Researcher: The target is a putative bacterial pre-16S rRNA nuclease, and the binder is a nanobody, numbered sequentially rather than by an antibody scheme.

Target: MQILGLDYGDKKIGLAYASAFLAEPLMVVRFERVDELFEKIKKIVTDYKIEKIVVGVSEGASAEKSMEFGYLLKDKLNLEVNFQDETLSTEEANMLSREANVSRSRRKSLEDAYAATIILQNYLDKILK

Starting nanobody: QVQLVETGGGLVQAGGSLRLSCAASGSISSIKAMGWFRQAPGKEREFVATIPSSGDFTYYADSVKGRFTISRDNGKNMVYLQMHSLKPEDTAIYYCAASFLRLITDAEDVDYWGQGTQVTVSS

Where is the site?

Modeller: It spans strands and neighbouring helices. The binder's CDR3 loop pairs backbones with target L26 and lays hydrophobic side chains against target P25, M27 and L110, while its acidic residues meet target R30 and R106. CDR2 lies near target Y48. All structures and outcomes here are computed, not measured.

Researcher: The first round tries S99I, E108R and V110A. Binder S99 and E108 hydrogen-bond to target R106, which binder V110 grazes; E108 also salt-bridges target R30. Could these replacements boost binding?

Modeller: No, predicted binding stays about level, so the start remains the baseline. I99 loses its hydrogen bond and R108 faces the like-charged target R30. New salt bridges to target K43 and D47 may compensate.

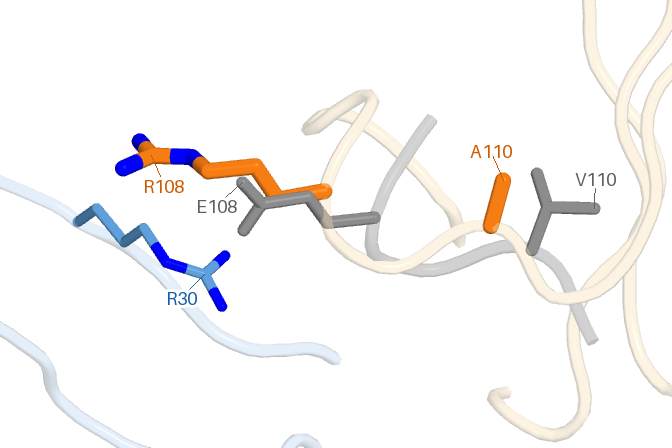
E108R and V110A near target R30, with old side chains gray, new ones orange and target residues blue. Dashes in these pictures mark polar contacts in a single prediction; some don't hold up in repeat predictions, and the text doesn't count them.

Researcher: Y59F, E108A and D109L replace a tyrosine touching target K43 and two acids engaging target R30 and R106. Gain or loss?

Modeller: A predicted loss, with no reliable placement of the binder. Removing acids beside arginines may be responsible.

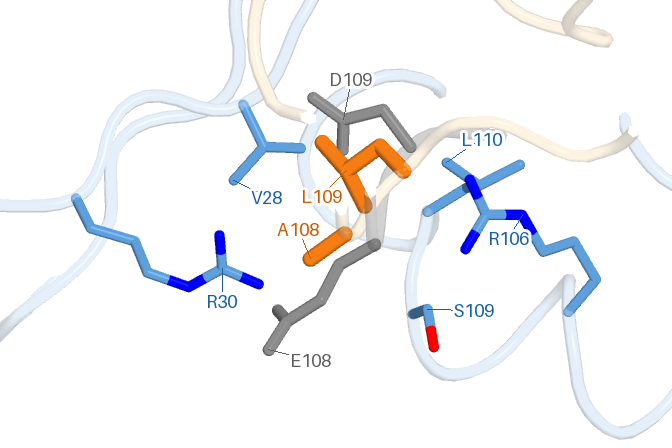
D109L and E108A near target R30 and R106.

Researcher: E108S and D109E alter those same arginine partners. Which direction does binding take?

Modeller: Downward, by prediction, and the pose is uncertain. Position 109 stays negative, so charge there alone seems insufficient.

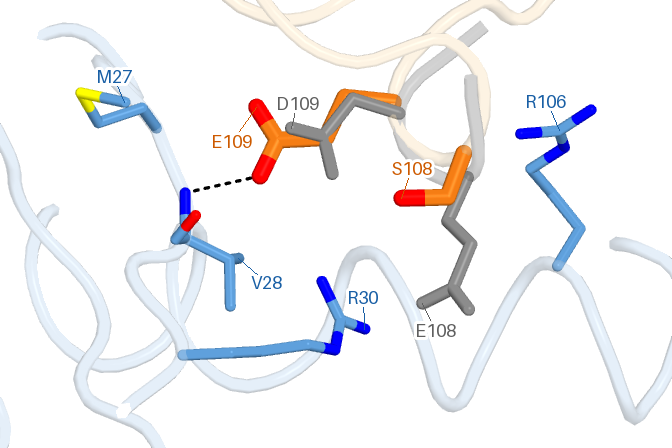
D109E and E108S near target V28, R30 and R106.

Researcher: Evaluate S99N with D109R. Both old residues contact target R106, and the aspartate also pairs with target R30.

Modeller: Predicted affinity decreases. The geometry is unresolved, but another arginine could repel those two.

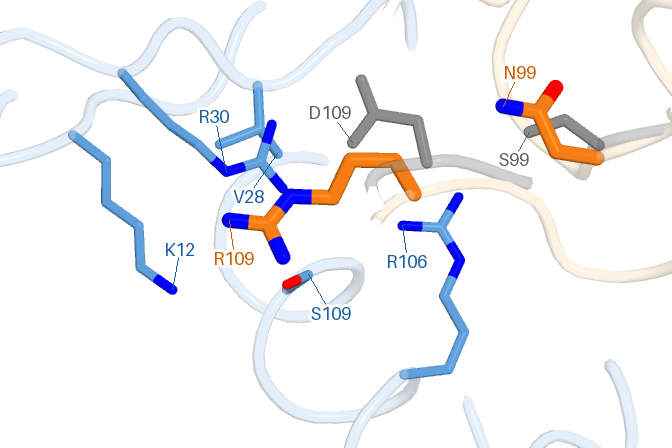
D109R and S99N overlaid on the baseline pose near target R30 and R106.

Researcher: Could L103Y, D106E and V110F boost binding? The leucine rests on target L26 and M27, the aspartate pairs with target R30, and the valine brushes target R106.

Modeller: No, binding is expected to weaken, and no dependable pose emerges. All three side chains grow, so crowding is possible.

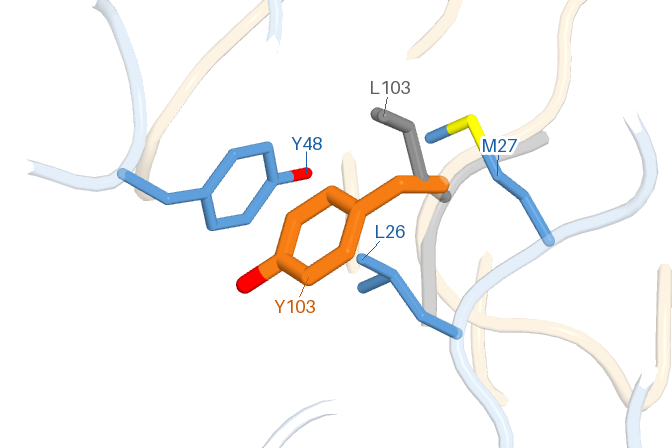
L103Y near target L26, M27 and Y48.

Researcher: Is R102L a gain or a loss? The arginine touches target Y17, salt-bridges target E24 and pairs backbones with target L26.

Modeller: A predicted gain, and the new baseline. Binder L102 packs against target Y17, E24, P25 and L26 and adds a backbone hydrogen bond to P25, while binder K32 takes over the salt bridge. Leucine probably suits this largely nonpolar patch better.

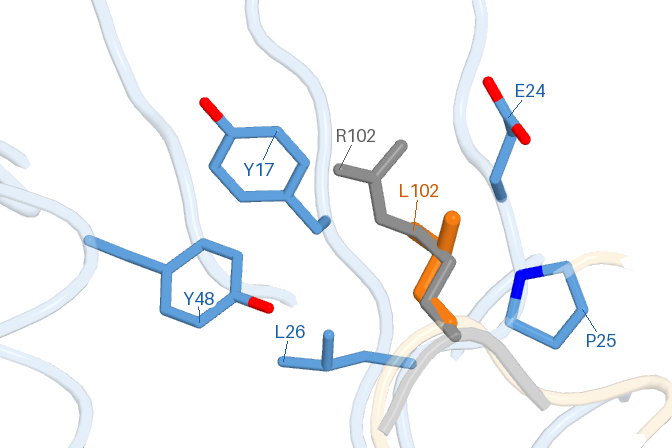
R102L near target Y17, E24, P25 and L26.

Researcher: Which way does binding move with K32E, F100D and L102G? The lysine pairs with target E24, the phenylalanine touches target V102 and L110, and the leucine covers that patch.

Modeller: Steeply downward in the prediction, with no settled pose. Charge repulsion and lost hydrophobic packing could both contribute.

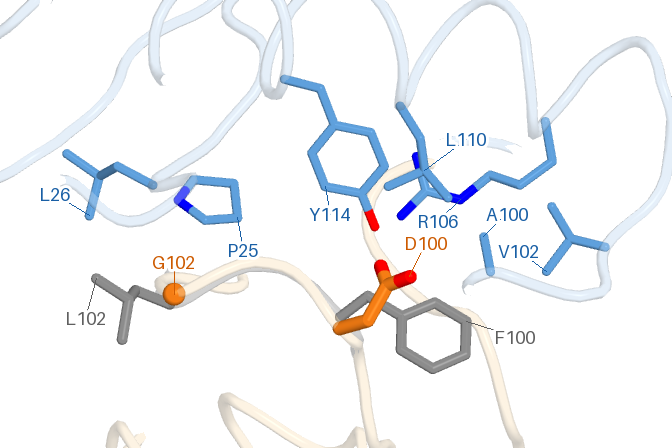
L102G and F100D overlaid on the baseline pose near target L26, V102 and L110.

Researcher: Evaluate F100L with L101F. Binder F100 meets target V102 and L110; binder L101 meets target P25, L26, M27 and L110.

Modeller: Computed affinity decreases. F101 additionally reaches target V28, R106 and A113, but L100 leaves target V102 and binder D106 loses its salt bridge. Such losses may outweigh the added packing.

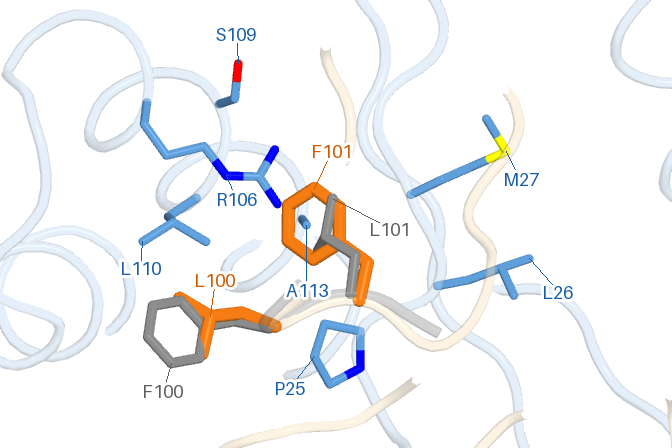
L101F and F100L near target M27, L110 and A113.

Researcher: Could F100I with E108S boost binding? The ring contacts target V102 and L110, and the glutamate target R30.

Modeller: No, predicted binding falls sharply, leaving the contacts uncertain. Branched isoleucine may substitute poorly for a flat ring, though neither replacement is isolated.

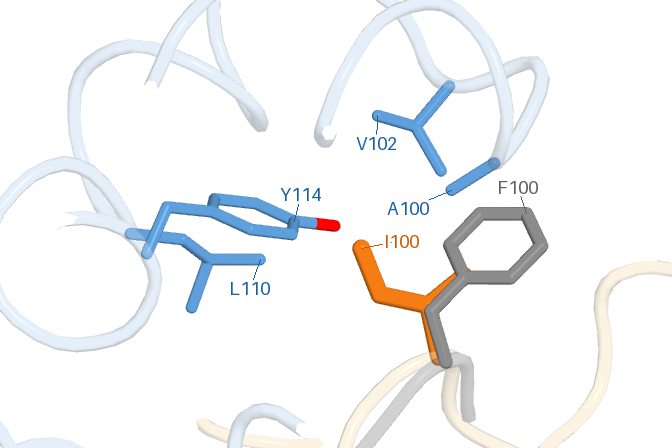
F100I near target V102, L110 and Y114.

Researcher: S99V, F100H and E108R change those same two residues, plus a serine skimming target R106. Gain or loss?

Modeller: A modelled loss. H100 keeps the ring's contacts and adds target A100, while V99 has no stable partner and R108 sits against target R30. Repulsion may matter, but E108R appears in the level first round too, so histidine's polarity is another suspect.

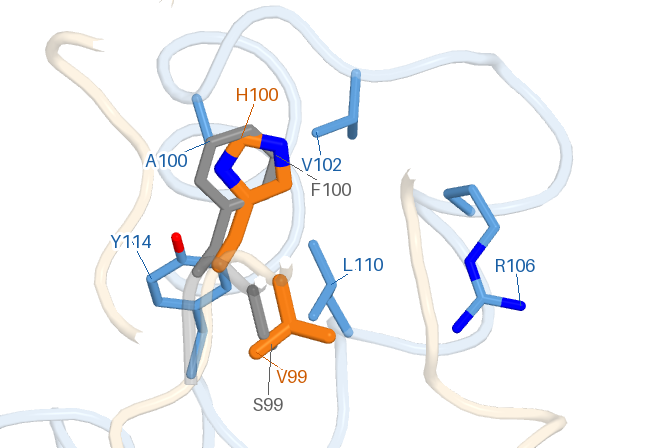
F100H and S99V near target A100, V102 and L110.

Researcher: Give the direction for F57R with D111L. The phenylalanine leans on target Y48, and the aspartate salt-bridges target R106.

Modeller: Strongly upward in predicted binding, and both enter the baseline. R57 still touches target Y48, while L111 packs against target V102, R106 and L110. Nonpolar contact may serve better here than an ion pair, but either replacement could drive the gain.

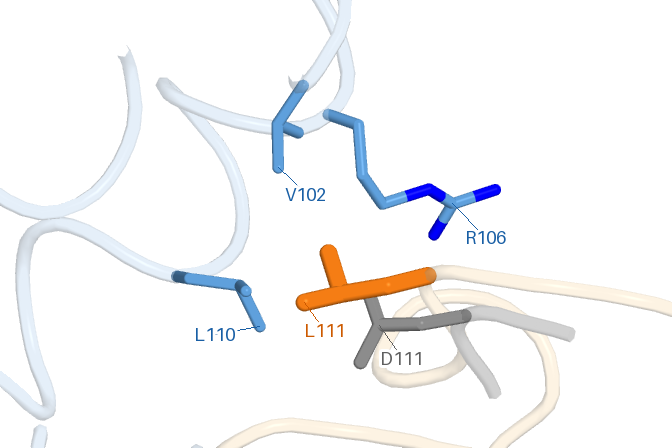
D111L near target V102, R106 and L110.

Researcher: Evaluate D109E alone. The aspartate now pairs with target R30 and touches target L110.

Modeller: Predicted affinity decreases greatly. E109 keeps both contacts and adds target V28, so the contacts do not explain it. The shorter acid may simply fit the loop better.

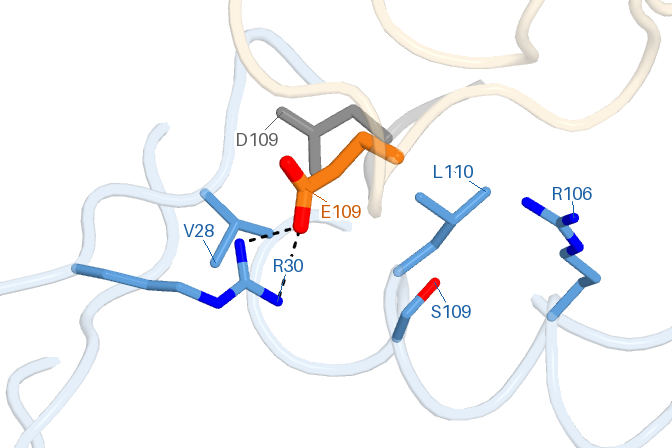
D109E near target V28, R30 and L110.

Researcher: Could K32R, S53T and L101F boost binding? The lysine pairs with target E24, the serine has no lasting contact, and the leucine touches target P25, M27 and L110.

Modeller: Yes, predicted binding improves, and all three join the baseline. R32 keeps the salt bridge and packs against target E24 and P25, F101 adds target L26, V28 and A113, and T53 stays unengaged. Broader packing plausibly helps. The earlier loss with L101F may reflect F100L or the different baseline.

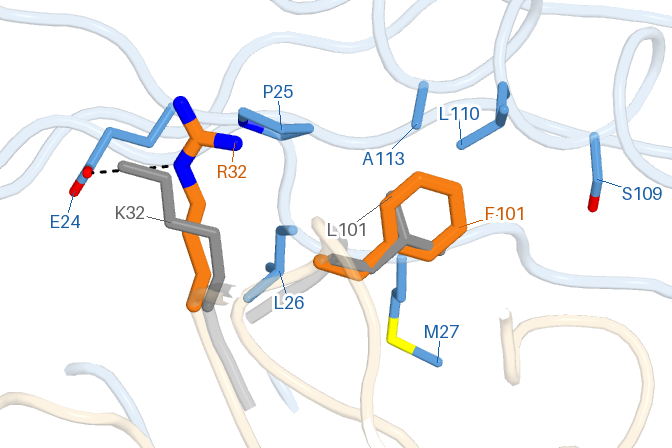
L101F and K32R near target E24, P25, M27 and A113.

Researcher: Are R57W, F101E and D106N a gain or a loss? The arginine contacts target Y17 and Y48, the phenylalanine spans target M27 and L110, and the aspartate pairs with target R30.

Modeller: A large predicted loss, without a trustworthy pose. Placing a charge among hydrophobic residues is probably costly, as may be neutralizing the aspartate.

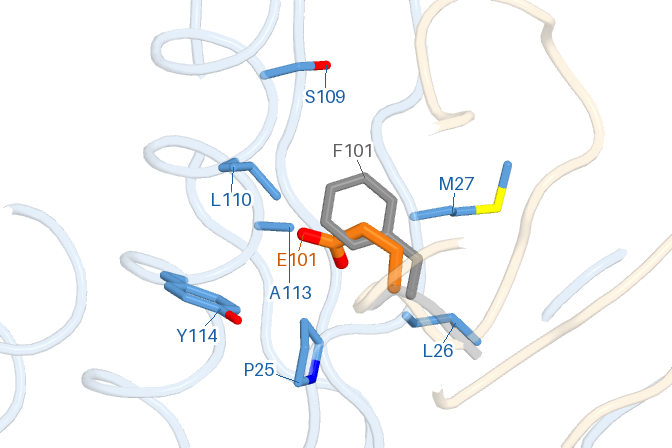
F101E overlaid on the baseline pose near target M27, L110 and A113.

Researcher: Which direction for L103F? The leucine touches target M27 and pairs backbones with target L26.

Modeller: Sharply downward, as modelled. F103 keeps both interactions, though binder Y59 loses a hydrogen bond to target D47. The ring may displace its neighbours, but the contacts hardly explain so large a drop.

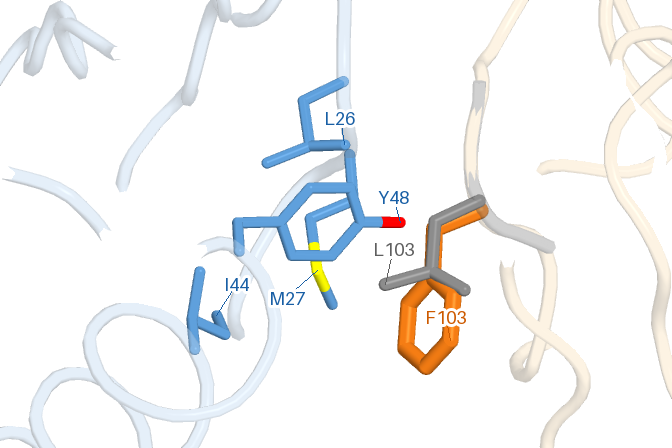
L103F near target L26, M27, I44 and Y48.

Researcher: Evaluate F101L, L102R and L111D, which restore starting residues. The first two positions currently cover the strand around target L26, and the third touches target V102.

Modeller: Expected affinity decreases greatly, and the placement becomes unclear. This fits the idea that nonpolar packing contributes to the earlier gains.

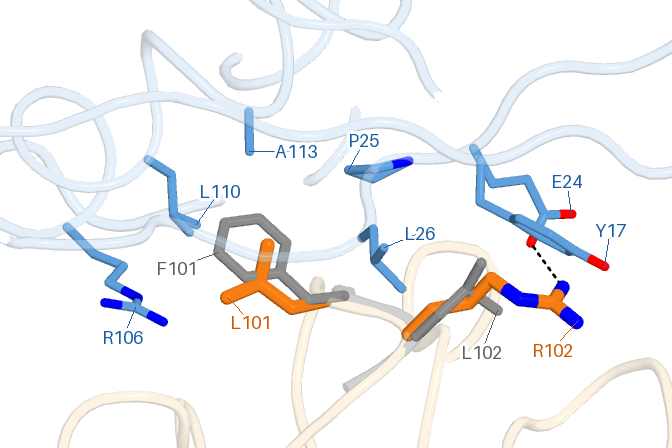
F101L and L102R near target Y17, E24, L26 and L110.

Researcher: Could Y59F with L102A boost binding? The tyrosine hydrogen-bonds to target D47 and touches target Y48; the leucine covers target Y17, E24, P25 and L26.

Modeller: No, predicted binding drops steeply. F59 keeps its packing but lacks the hydrogen bond. A102 keeps its backbone bonds but packs only against target L26. Either loss could matter.

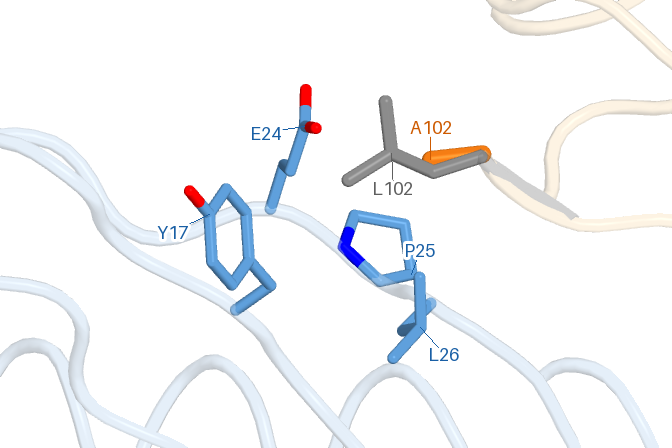
L102A near target Y17, E24, P25 and L26.

Researcher: Which design is best overall?

Modeller: The one carrying K32R, S53T, F57R, L101F, R102L and D111L. It is predicted to bind far better than the start, with a confidently modelled interface.

Final nanobody: QVQLVETGGGLVQAGGSLRLSCAASGSISSIRAMGWFRQAPGKEREFVATIPTSGDRTYYADSVKGRFTISRDNGKNMVYLQMHSLKPEDTAIYYCAASFFLLITDAEDVLYWGQGTQVTVSS

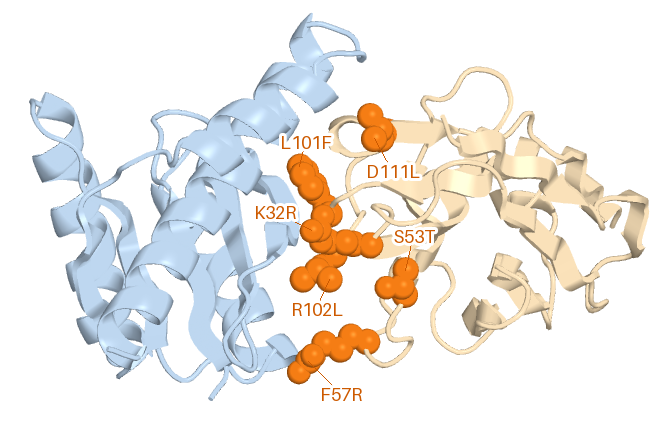
The final complex, with the target pale blue, the binder pale orange and side chains that differ from the start as orange spheres.

Researcher: What does this target want from a binder?

Modeller: The predictions favor a CDR3 that pairs backbones with target P25 and L26 and covers the nearby surface with well-sized hydrophobic side chains. In the binder, single replacements support leucine over arginine at 102, leucine over phenylalanine at 103, and aspartate over glutamate at 109, facing target R30.

Grouped replacements give less certain support to binder F100, F101 and L111 against the surface around target M27, V102 and L110. They also suggest a positive residue at binder position 32 for target E24, and binder R57 and Y59 for target Y17, D47 and Y48. Binder D106 and E108 complete the acidic cluster at target R30, though E108 appears more negotiable.

The predictions argue against acids at binder positions 32, 100 and 101, tiny side chains at 102, aromatic rings at 103, and every tested departure from D109.